# Fitting a minibinder to a Vibrio TetR-family regulator

A surface that mixes oily and polar side chains poses a double problem: a binder must cover the nonpolar groups without leaving buried polar groups short of partners. The largely helical site considered here, on a TetR-family transcriptional regulator from Vibrio, was such a surface. All structures and effects described were computed, and none was measured by experiment.

Target sequence: MTKQETALYKWLEQQNEKGVLKIEDIDTASIQLHSLIKGSCFWPQLMGMSDVMAEDAVMQLAESTADLFLARYLV

Starting 72-residue minibinder: MSEKEKEILEAYEELSEDLEEVEEALEEASEILDSGEDSDDEEAKVIAALKAIRALIRGYQAETKFIRKLLQ

Predicted structure:
């Protein structure tokens, strides 16, 4: 598990314990979030199909990803 | 040290710095949520989620850059 994945897992646990998020399976939620991001930037960039995203594209991806993730898990 | 080895070391140091920023951003996201009112501040929840996710995106871009350097 990468340092980034460990950090996110712990962060999700904290928000779940505080009642900010309602997550029944932290592993599943973590994988879902990483997968949304990896599919949009990591894999295309690794495969040479796209370039590093500019900041406005990063913000647009973050907004759409947050909308989807919070629709599932926000209390 | 060969030129290739220098490039890899520099890329690794850049990756390490970028990944530290992910952890810092998650701490900041937690602080935003902790300073919000008694858990019904939805704006704070959205702001915290955006901060966390933007940092993750940047972290993955840093990882891709490092891996591509290794594969050259």
């Amino acid at each position: 598990m990468t340092k980034q994945e460990t950090a996110l897992y712990k962060w999700l646990e904290q928000q779940n314990e505080k009642g900010v998020l309602k997550i029944e399976d932290i592993d599943t939620a973590s994988i879902q979030l990483h997968s949304l991001i990896k599919g949009s930037c990591f894999w295309p960039q690794l495969m040479g199909m796209s370039d590093v995203m500019a900041e406005d594209a990063v913000m647009q991806l973050a907004e759409s990803t947050a909308d989807l993730f919070l629709a599932r898990y926000l209390v | 040290m060969s030129e290739k080895e220098k490039e890899i070391l520099e890329a690794y140091e850049e990756l390490s710095e970028d990944l530290e920023e992910v952890e810092e951003a998650l701490e900041e996201a937690s602080e935003i949520l902790d300073s919000g009112e008694d858990s019904d501040d939805e704006e704070a929840k959205v702001i915290a989620a955006l901060k966390a996710i933007r940092a993750l995106i940047r972290g993955y871009q840093a990882e891709t850059k490092f891996i591509r350097k290794l594969l050259q």

The binder's first helix lay against target Trp11 and its neighbors, while the second ran from target Leu74 past Ile37 to Phe42 and Leu46. At each step a script made two edits to the working design, the best found so far. Edits always refer to binder residues.

## Step 1: Val22Ile/Leu56Thr

The likely effect of Val22Ile/Leu56Thr was that binding became neither stronger nor weaker. In the first helix, Ile22 rested on target Gln4 as valine had. In the second, the shorter Thr56 kept target Ile37 but gave up Gln4 and Leu8. New contacts elsewhere, including binder Leu26 with target Leu8, may have compensated. The working design was unchanged.

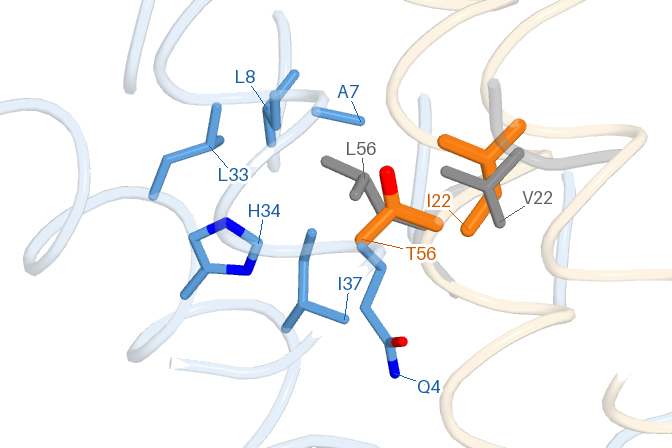
Leu56Thr and Val22Ile near target Gln4, Leu8 and Ile37, with old side chains gray, new ones orange and target residues blue. Only one of the repeated predictions is pictured each time, with dashes for its possible hydrogen bonds; some don't hold up in repeat predictions, and the text doesn't count them.

## Step 2: Glu63Gln/Arg68Lys

Engineered into the working design, Glu63Gln/Arg68Lys tightened predicted binding. Both positions lay late in the second helix. Binder Glu63 had only grazed the target, whereas glutamine, whose amide can both donate and accept, hydrogen-bonded to target Gln4. Lys68 still lay against target Leu46 but moved the backbone hydrogen bond from that residue to Gln45. The added polar pairing was a plausible source of the gain, although neither edit was tested alone. Both were carried forward.

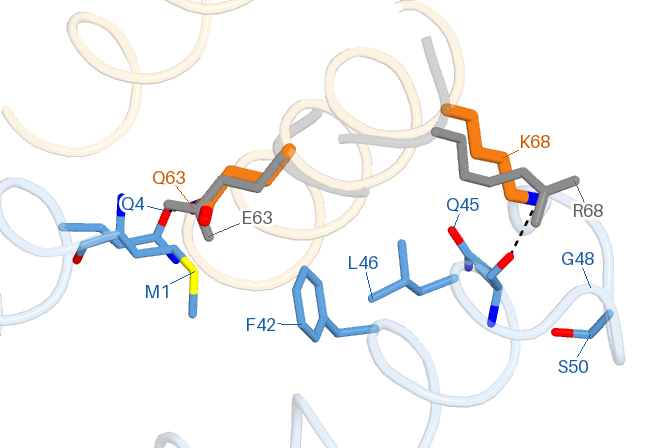
Arg68Lys and Glu63Gln with target Gln4, Phe42, Gln45 and Leu46.

## Step 3: Leu33Tyr/Lys45Phe

For Leu33Tyr/Lys45Phe, the computed consequence was that binding worsened. Binder Tyr33, in the first helix, kept target Val20 but lost Gln15. Phe45, in the second, extended lysine's contacts with target Val20 and Leu74 to Trp11, Gln15 and Leu21. However, binder Ala49 left target Leu70 and binder Ile53 left target Ile37, suggesting that the two rings disturbed the seating of the second helix. The pair was discarded.

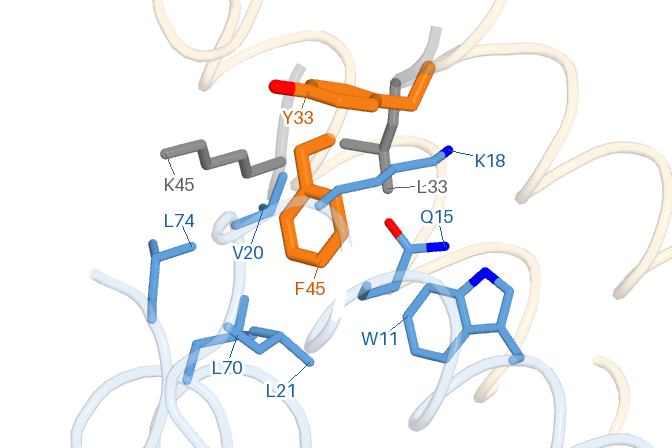
Lys45Phe and Leu33Tyr with target Trp11, Gln15, Val20, Leu21 and Leu74.

## Step 4: Leu50Ile/Tyr60Arg

When Leu50Ile/Tyr60Arg was examined, modelled binding was essentially unaffected. Midway along the second helix, Ile50 traded target Ala62 and Ala66 for Met59 while keeping Glu63. Arg60 lost tyrosine's hydrogen bond to target His34 and formed a salt bridge with Glu5, but also placed its positive charge near Lys38. Attraction and repulsion may have roughly cancelled. Neither edit was kept.

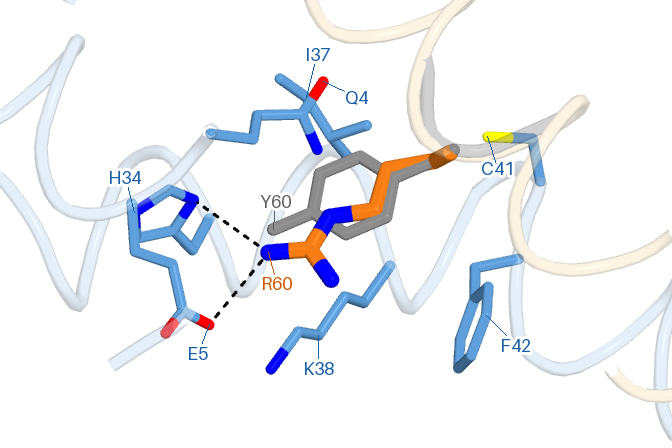
Tyr60Arg among target Glu5, His34, Ile37, Lys38 and Phe42.

## Step 5: Ile53Lys/Ile57Val

The Ile53Lys/Ile57Val variant's engagement with the target likely faded sharply. No reliable bound arrangement emerged, so only the old contacts offered clues. At the center of the second helix, Ile53 had lain against target Leu33, Ile37, Ala62, Thr65 and Ala66, and Ile57 against Ile37, Val58, Leu61 and Ala62. Burying a charge in this mostly nonpolar patch would be costly, and shortening the neighboring side chain could leave a gap. Both isoleucines stayed.

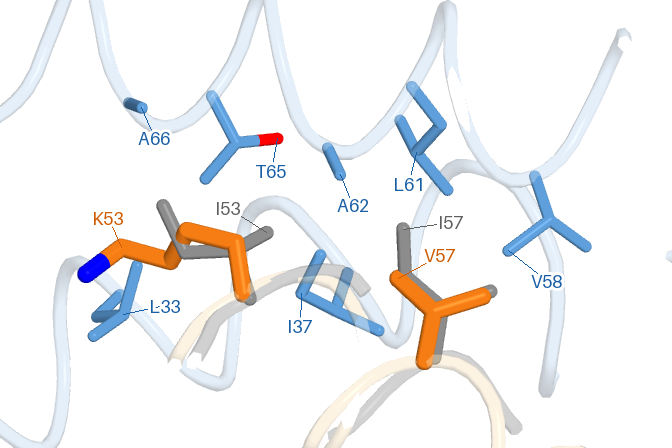
Ile53Lys and Ile57Val with target Leu33, Ile37, Val58, Leu61 and Ala62.

## Step 6: Leu50Thr/Thr64Ser

In the modelled complex, the Leu50Thr/Thr64Ser variant bound more favorably than the working design. Thr50 kept target Ala62 and Glu63 and exchanged Ala66 for Met59; a small polar residue may have suited the acidic neighbor. Farther along the helix, Ser64 replaced threonine's hydrogen bond to target Gln45 with one to the backbone of Leu46, and lay against both Phe42 and Leu46. Losing a methyl group perhaps let its hydroxyl approach the main chain. The pair entered the working design.

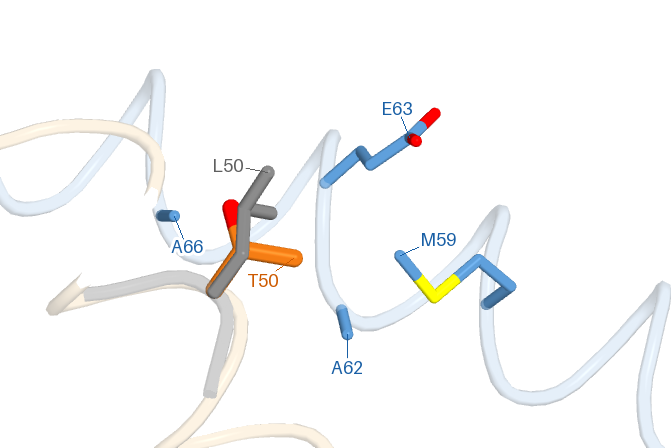
Leu50Thr beside target Met59, Ala62, Glu63 and Ala66.

## Step 7: Tyr60Met/Gln61Met

The expected effect of Tyr60Met/Gln61Met was much weaker binding. Both methionines found nonpolar partners, including target Cys41, but Met60 could not reproduce tyrosine's hydrogen bond to target His34. Binder Gln61 had bonded to target Gln45 and the backbone of Met53, whereas Met61 retained only a bond from its own backbone to Gln45. Binder Arg54 and Lys68 also lost polar links. Extra hydrophobic surface apparently did not repay these losses, and the edits were dropped.

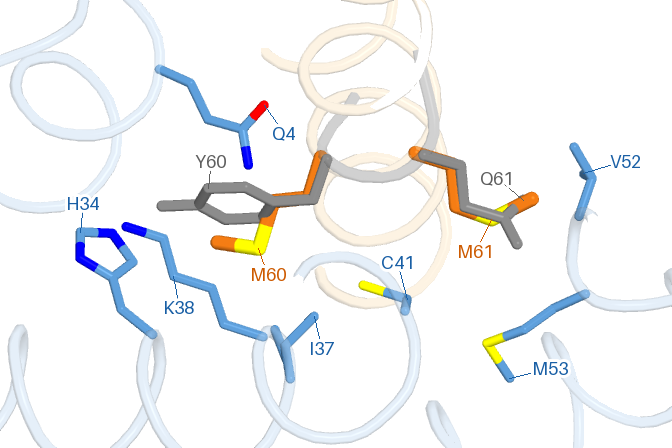
Tyr60Met and Gln61Met with target His34, Cys41, Val52 and Met53.

## Step 8: Leu26Val/Lys45Phe

Introducing Leu26Val/Lys45Phe loosened predicted binding. Binder Leu26 had covered target Ala7 and Trp11 and made a backbone hydrogen bond to the latter; Val26 lay instead against Lys3 and Gln4. Binder Ala29 also left target Trp11, suggesting that the first helix had shifted. Phe45 again reached widely, from target Trp11 to Leu74, and again a broader footprint came without a better outcome. The working design stood.

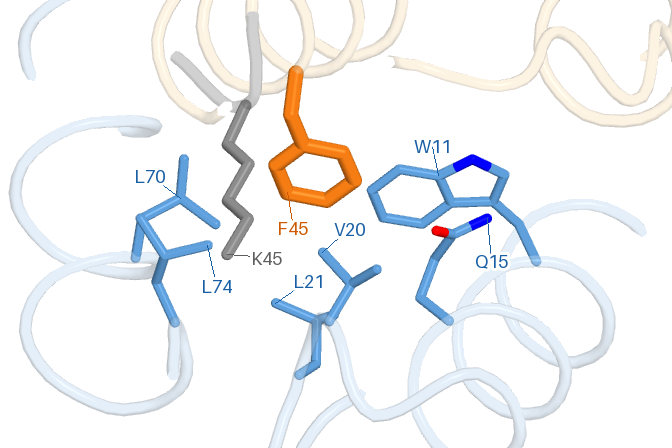
Lys45Phe with target Trp11, Gln15, Val20, Leu21, Leu70 and Leu74.

## Step 9: Leu56Phe/Tyr60Phe

With Leu56Phe/Tyr60Phe, computed binding worsened. Phe56 still met target Gln4 and Leu8 but no longer Ile37. One turn away, Phe60 lacked the hydroxyl for target His34 and lost contact with Phe42. The bond between binder Gln63 and target Gln4 also disappeared. A rigid ring at position 56 may have fitted poorly, though its effect could not be separated from that of the missing hydroxyl. Neither edit was adopted.

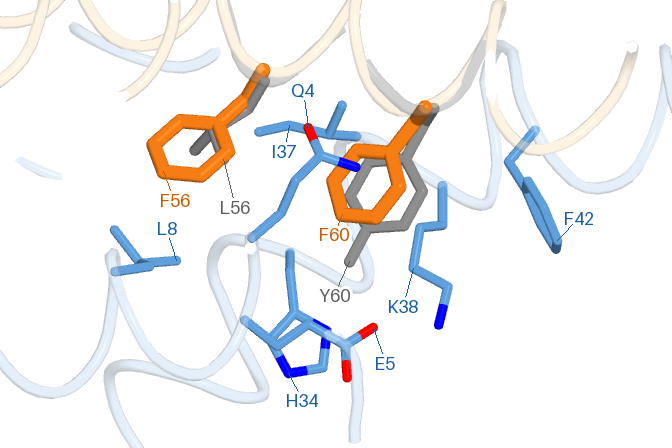
Tyr60Phe and Leu56Phe with target Gln4, Leu8, His34, Ile37 and Phe42.

## Step 10: Leu56Arg/Ile67Tyr

Leu56Arg/Ile67Tyr was examined next, and modelled binding was diminished. Arg56 hydrogen-bonded to target Gln4 and reached His34 but left Leu8, while binder Gln63 lost its own bond to Gln4. Near the end of the helix, Tyr67 touched only target Phe42, where isoleucine had also covered Leu46. Each larger side chain thus surrendered a leucine contact, which may explain the decline. The pair was set aside.

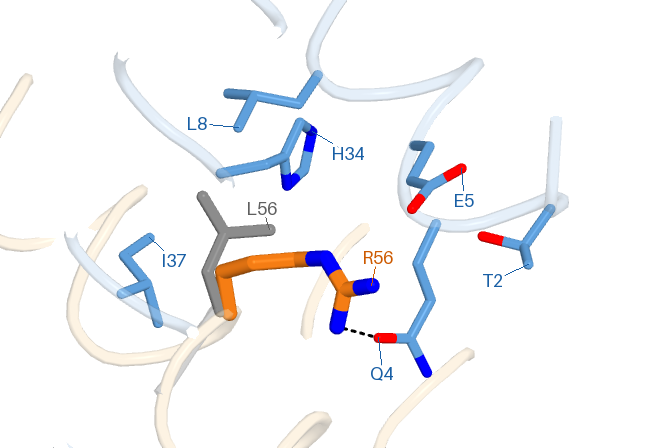
Leu56Arg with target Gln4, Leu8, His34 and Ile37.

## Step 11: Leu26Trp/Ser30Phe

The Leu26Trp/Ser30Phe variant's hold on the target was predicted to fade greatly. Trp26 contacted target Leu8 in place of Ala7 and Trp11. Phe30 took over those two partners but could not make serine's hydrogen bonds to target Trp11 and Gln15. Binder Leu19, Ala29 and Leu33 each lost a contact as well, as though the added bulk had displaced the first helix. These edits were not retained.

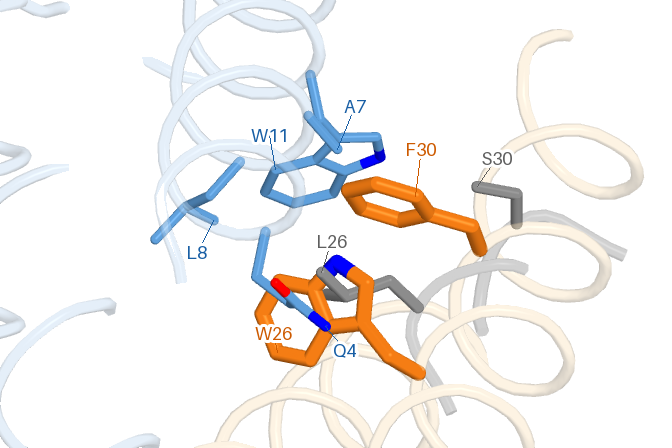
Leu26Trp and Ser30Phe near target Ala7, Leu8 and Trp11, with the old binder laid onto the new pose.

## Step 12: Ser30Thr/Gly59Ala

In the computed complex, the Ser30Thr/Gly59Ala variant bound more favorably than the working design. Thr30 preserved the hydrogen bonds to target Trp11 and Gln15, while nearby binder Leu26 gained target Leu8 and binder Leu33 gained Trp11. Gly59 had scarcely reached target Gln4, and Ala59 made no lasting contact. Alanine favors helices more than glycine does, so it may have helped by steadying the second helix. Both edits were carried forward.

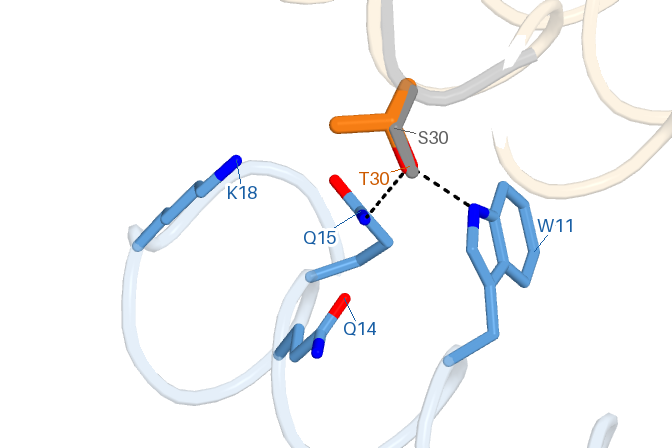
Ser30Thr with target Trp11, Gln14, Gln15 and Lys18.

## Step 13: Leu56Val/Tyr60Ser

The likely effect of Leu56Val/Tyr60Ser was little change in binding. Val56 kept all of leucine's partners, target Gln4, Leu8 and Ile37. Ser60 merely brushed the surface that tyrosine had covered and lost the bond to target His34. Binder Ile57 gained target Ile37, and binder Arg54 formed a salt bridge with target Glu55, but the contacts did not fully explain this tolerance. Tyr60 appeared more dispensable than its footprint implied. The working design remained as it was.

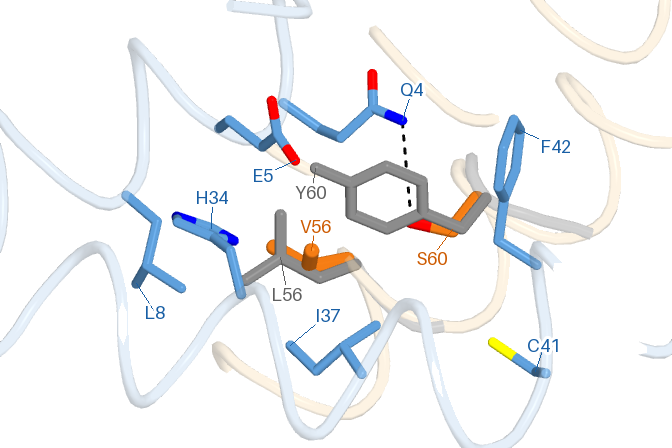
Tyr60Ser and Leu56Val with target Gln4, Leu8, His34, Ile37 and Phe42.

## Step 14: Glu42Gln/Ser64Trp

Built into the working design, Glu42Gln/Ser64Trp loosened predicted binding. Early in the second helix, Gln42 all but lost glutamate's contact with target Leu74. Trp64 spread onto target Gln45 and Val52, but replaced serine's bonds to the backbone of Phe42 and Leu46 with a bond to that of Cys41. Binder Lys45, Leu56 and Gln61 each lost a partner, so the indole may have been accommodated at the expense of the wider fit. The pair was discarded.

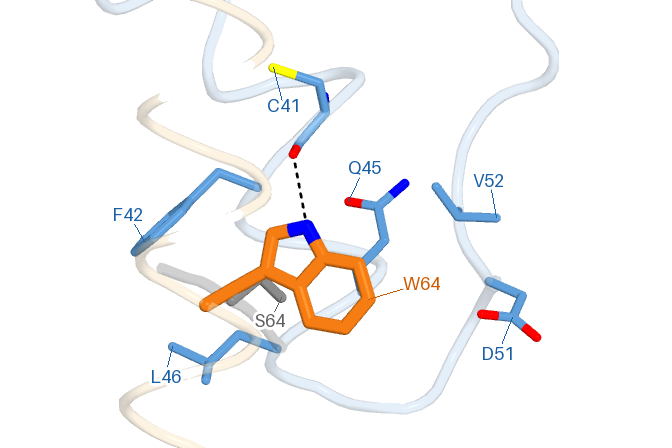
Ser64Trp with target Cys41, Phe42, Gln45, Leu46 and Val52.

## Step 15: Leu26Lys/Lys68Leu

The modelled consequence of Leu26Lys/Lys68Leu was that binding worsened greatly. Lys26 stayed on target Trp11 but lost Ala7 and Leu8, and binder Thr30 lost its bond to target Gln15. Leu68 still touched target Leu46 but had no side-chain donor for the backbone of Gln45. The exchange seemingly put charge where nonpolar contact was useful and removed it where a hydrogen bond had formed. Neither edit was kept.

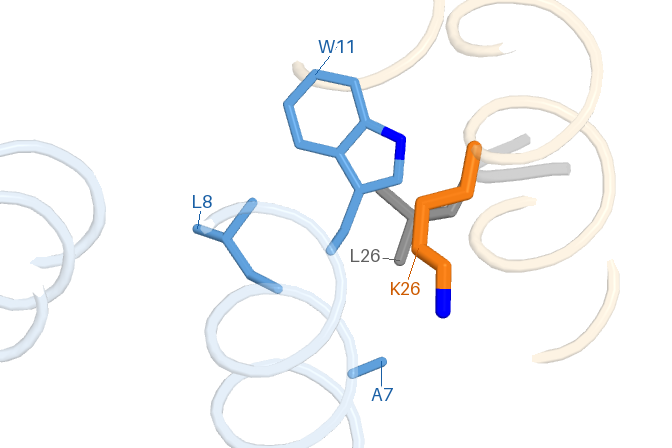
Leu26Lys beside target Ala7, Leu8 and Trp11.

## Step 16: Thr30Val/Ala44Glu

When Thr30Val/Ala44Glu was examined, expected binding was strongly diminished. Valine resembles threonine in shape but lacks its hydroxyl, so Val30 rested on target Trp11 without bonding to it or to Gln15. Binder position 44, in the second helix, had no persistent target contact with either side chain. The lost hydrogen bonds were the most direct explanation, although an indirect effect of Glu44 could not be excluded. The working design was retained.

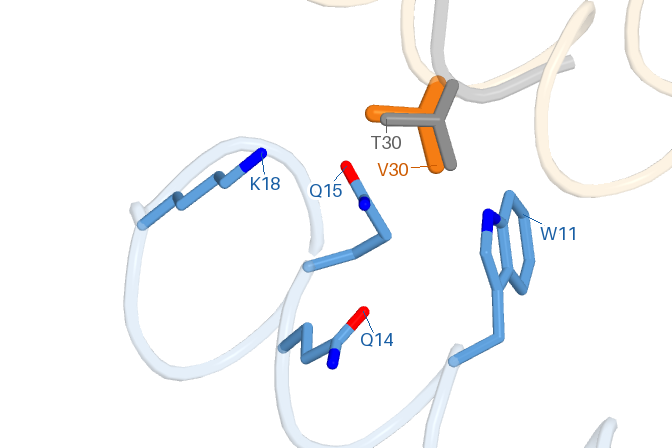
Thr30Val with target Trp11, Gln14, Gln15 and Lys18.

## Step 17: Leu33Val/Arg54Leu

The Leu33Val/Arg54Leu variant's engagement with the target likely remained steady. Binder Val33 kept target Val20 but withdrew from Trp11 and Gln15. Leu54 added target Val58 and Ala62 to arginine's contact with Met59. Better nonpolar coverage by the second helix may have offset the retreat of the first. The edits were not adopted.

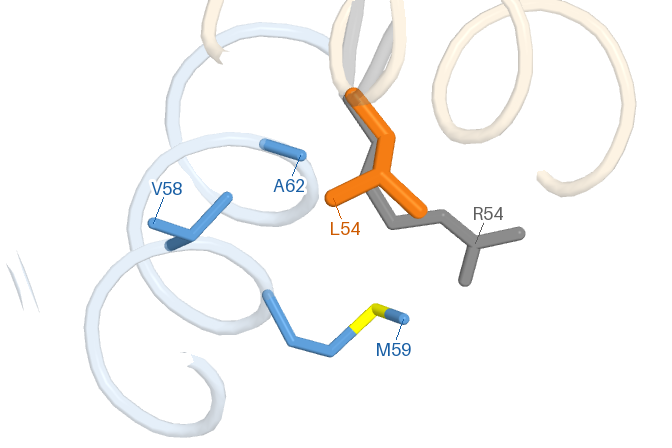
Arg54Leu with target Val58, Met59 and Ala62.

## What the target wanted from a binder

The best design came from step 12 and carried Ser30Thr/Leu50Thr/Gly59Ala/Glu63Gln/Thr64Ser/Arg68Lys. It was predicted to bind far better than the starting design, with a confidently modelled interface.

Final sequence: MSEKEKEILEAYEELSEDLEEVEEALEEATEILDSGEDSDDEEAKVIAATKAIRALIRAYQAQSKFIKKLLQ

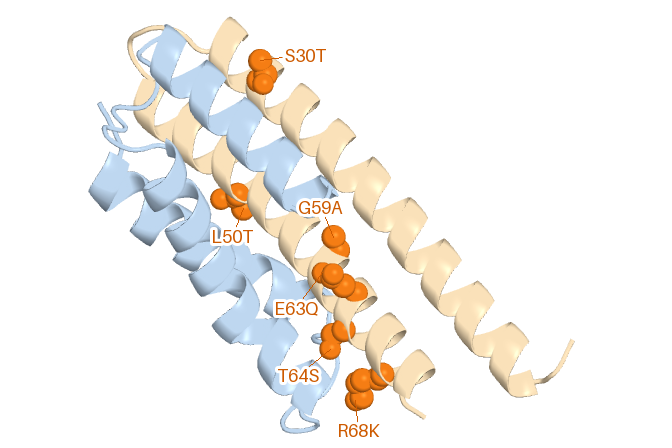
The whole final complex, with the target pale blue, the binder pale orange and side chains that differ from the start shown as orange spheres.

Because edits came in pairs, the preferences at single positions remained inferences. The predictions favored a nonpolar center, with binder Ile53 and Ile57 on the patch around target Ile37, Leu61 and Ala62. They also favored a modest side chain at binder position 56, where leucine, valine and threonine all served. On the first helix, they favored Leu26 against target Leu8 and Trp11, and a small hydroxyl-bearing residue at position 30 to bond with target Trp11 and Gln15.

Around that center, the predictions favored compact or polar residues: binder Thr50 beside target Glu63, binder Gln63 paired with target Gln4, and binder Gln61, Ser64 and Lys68 bonding to the target's backbone between Phe42 and Met53. Binder positions 54 and 60 appeared more permissive.

The changes to avoid, by these predictions, were lysine at binder positions 26 and 53, nonpolar replacements at 30, 61 and 68, and new aromatic rings at 26, 30, 33, 45, 56, 64 and 67. Larger side chains often touched more of the target, but the modelled gains came from edits that kept the nonpolar center intact and preserved or added hydrogen bonds around it.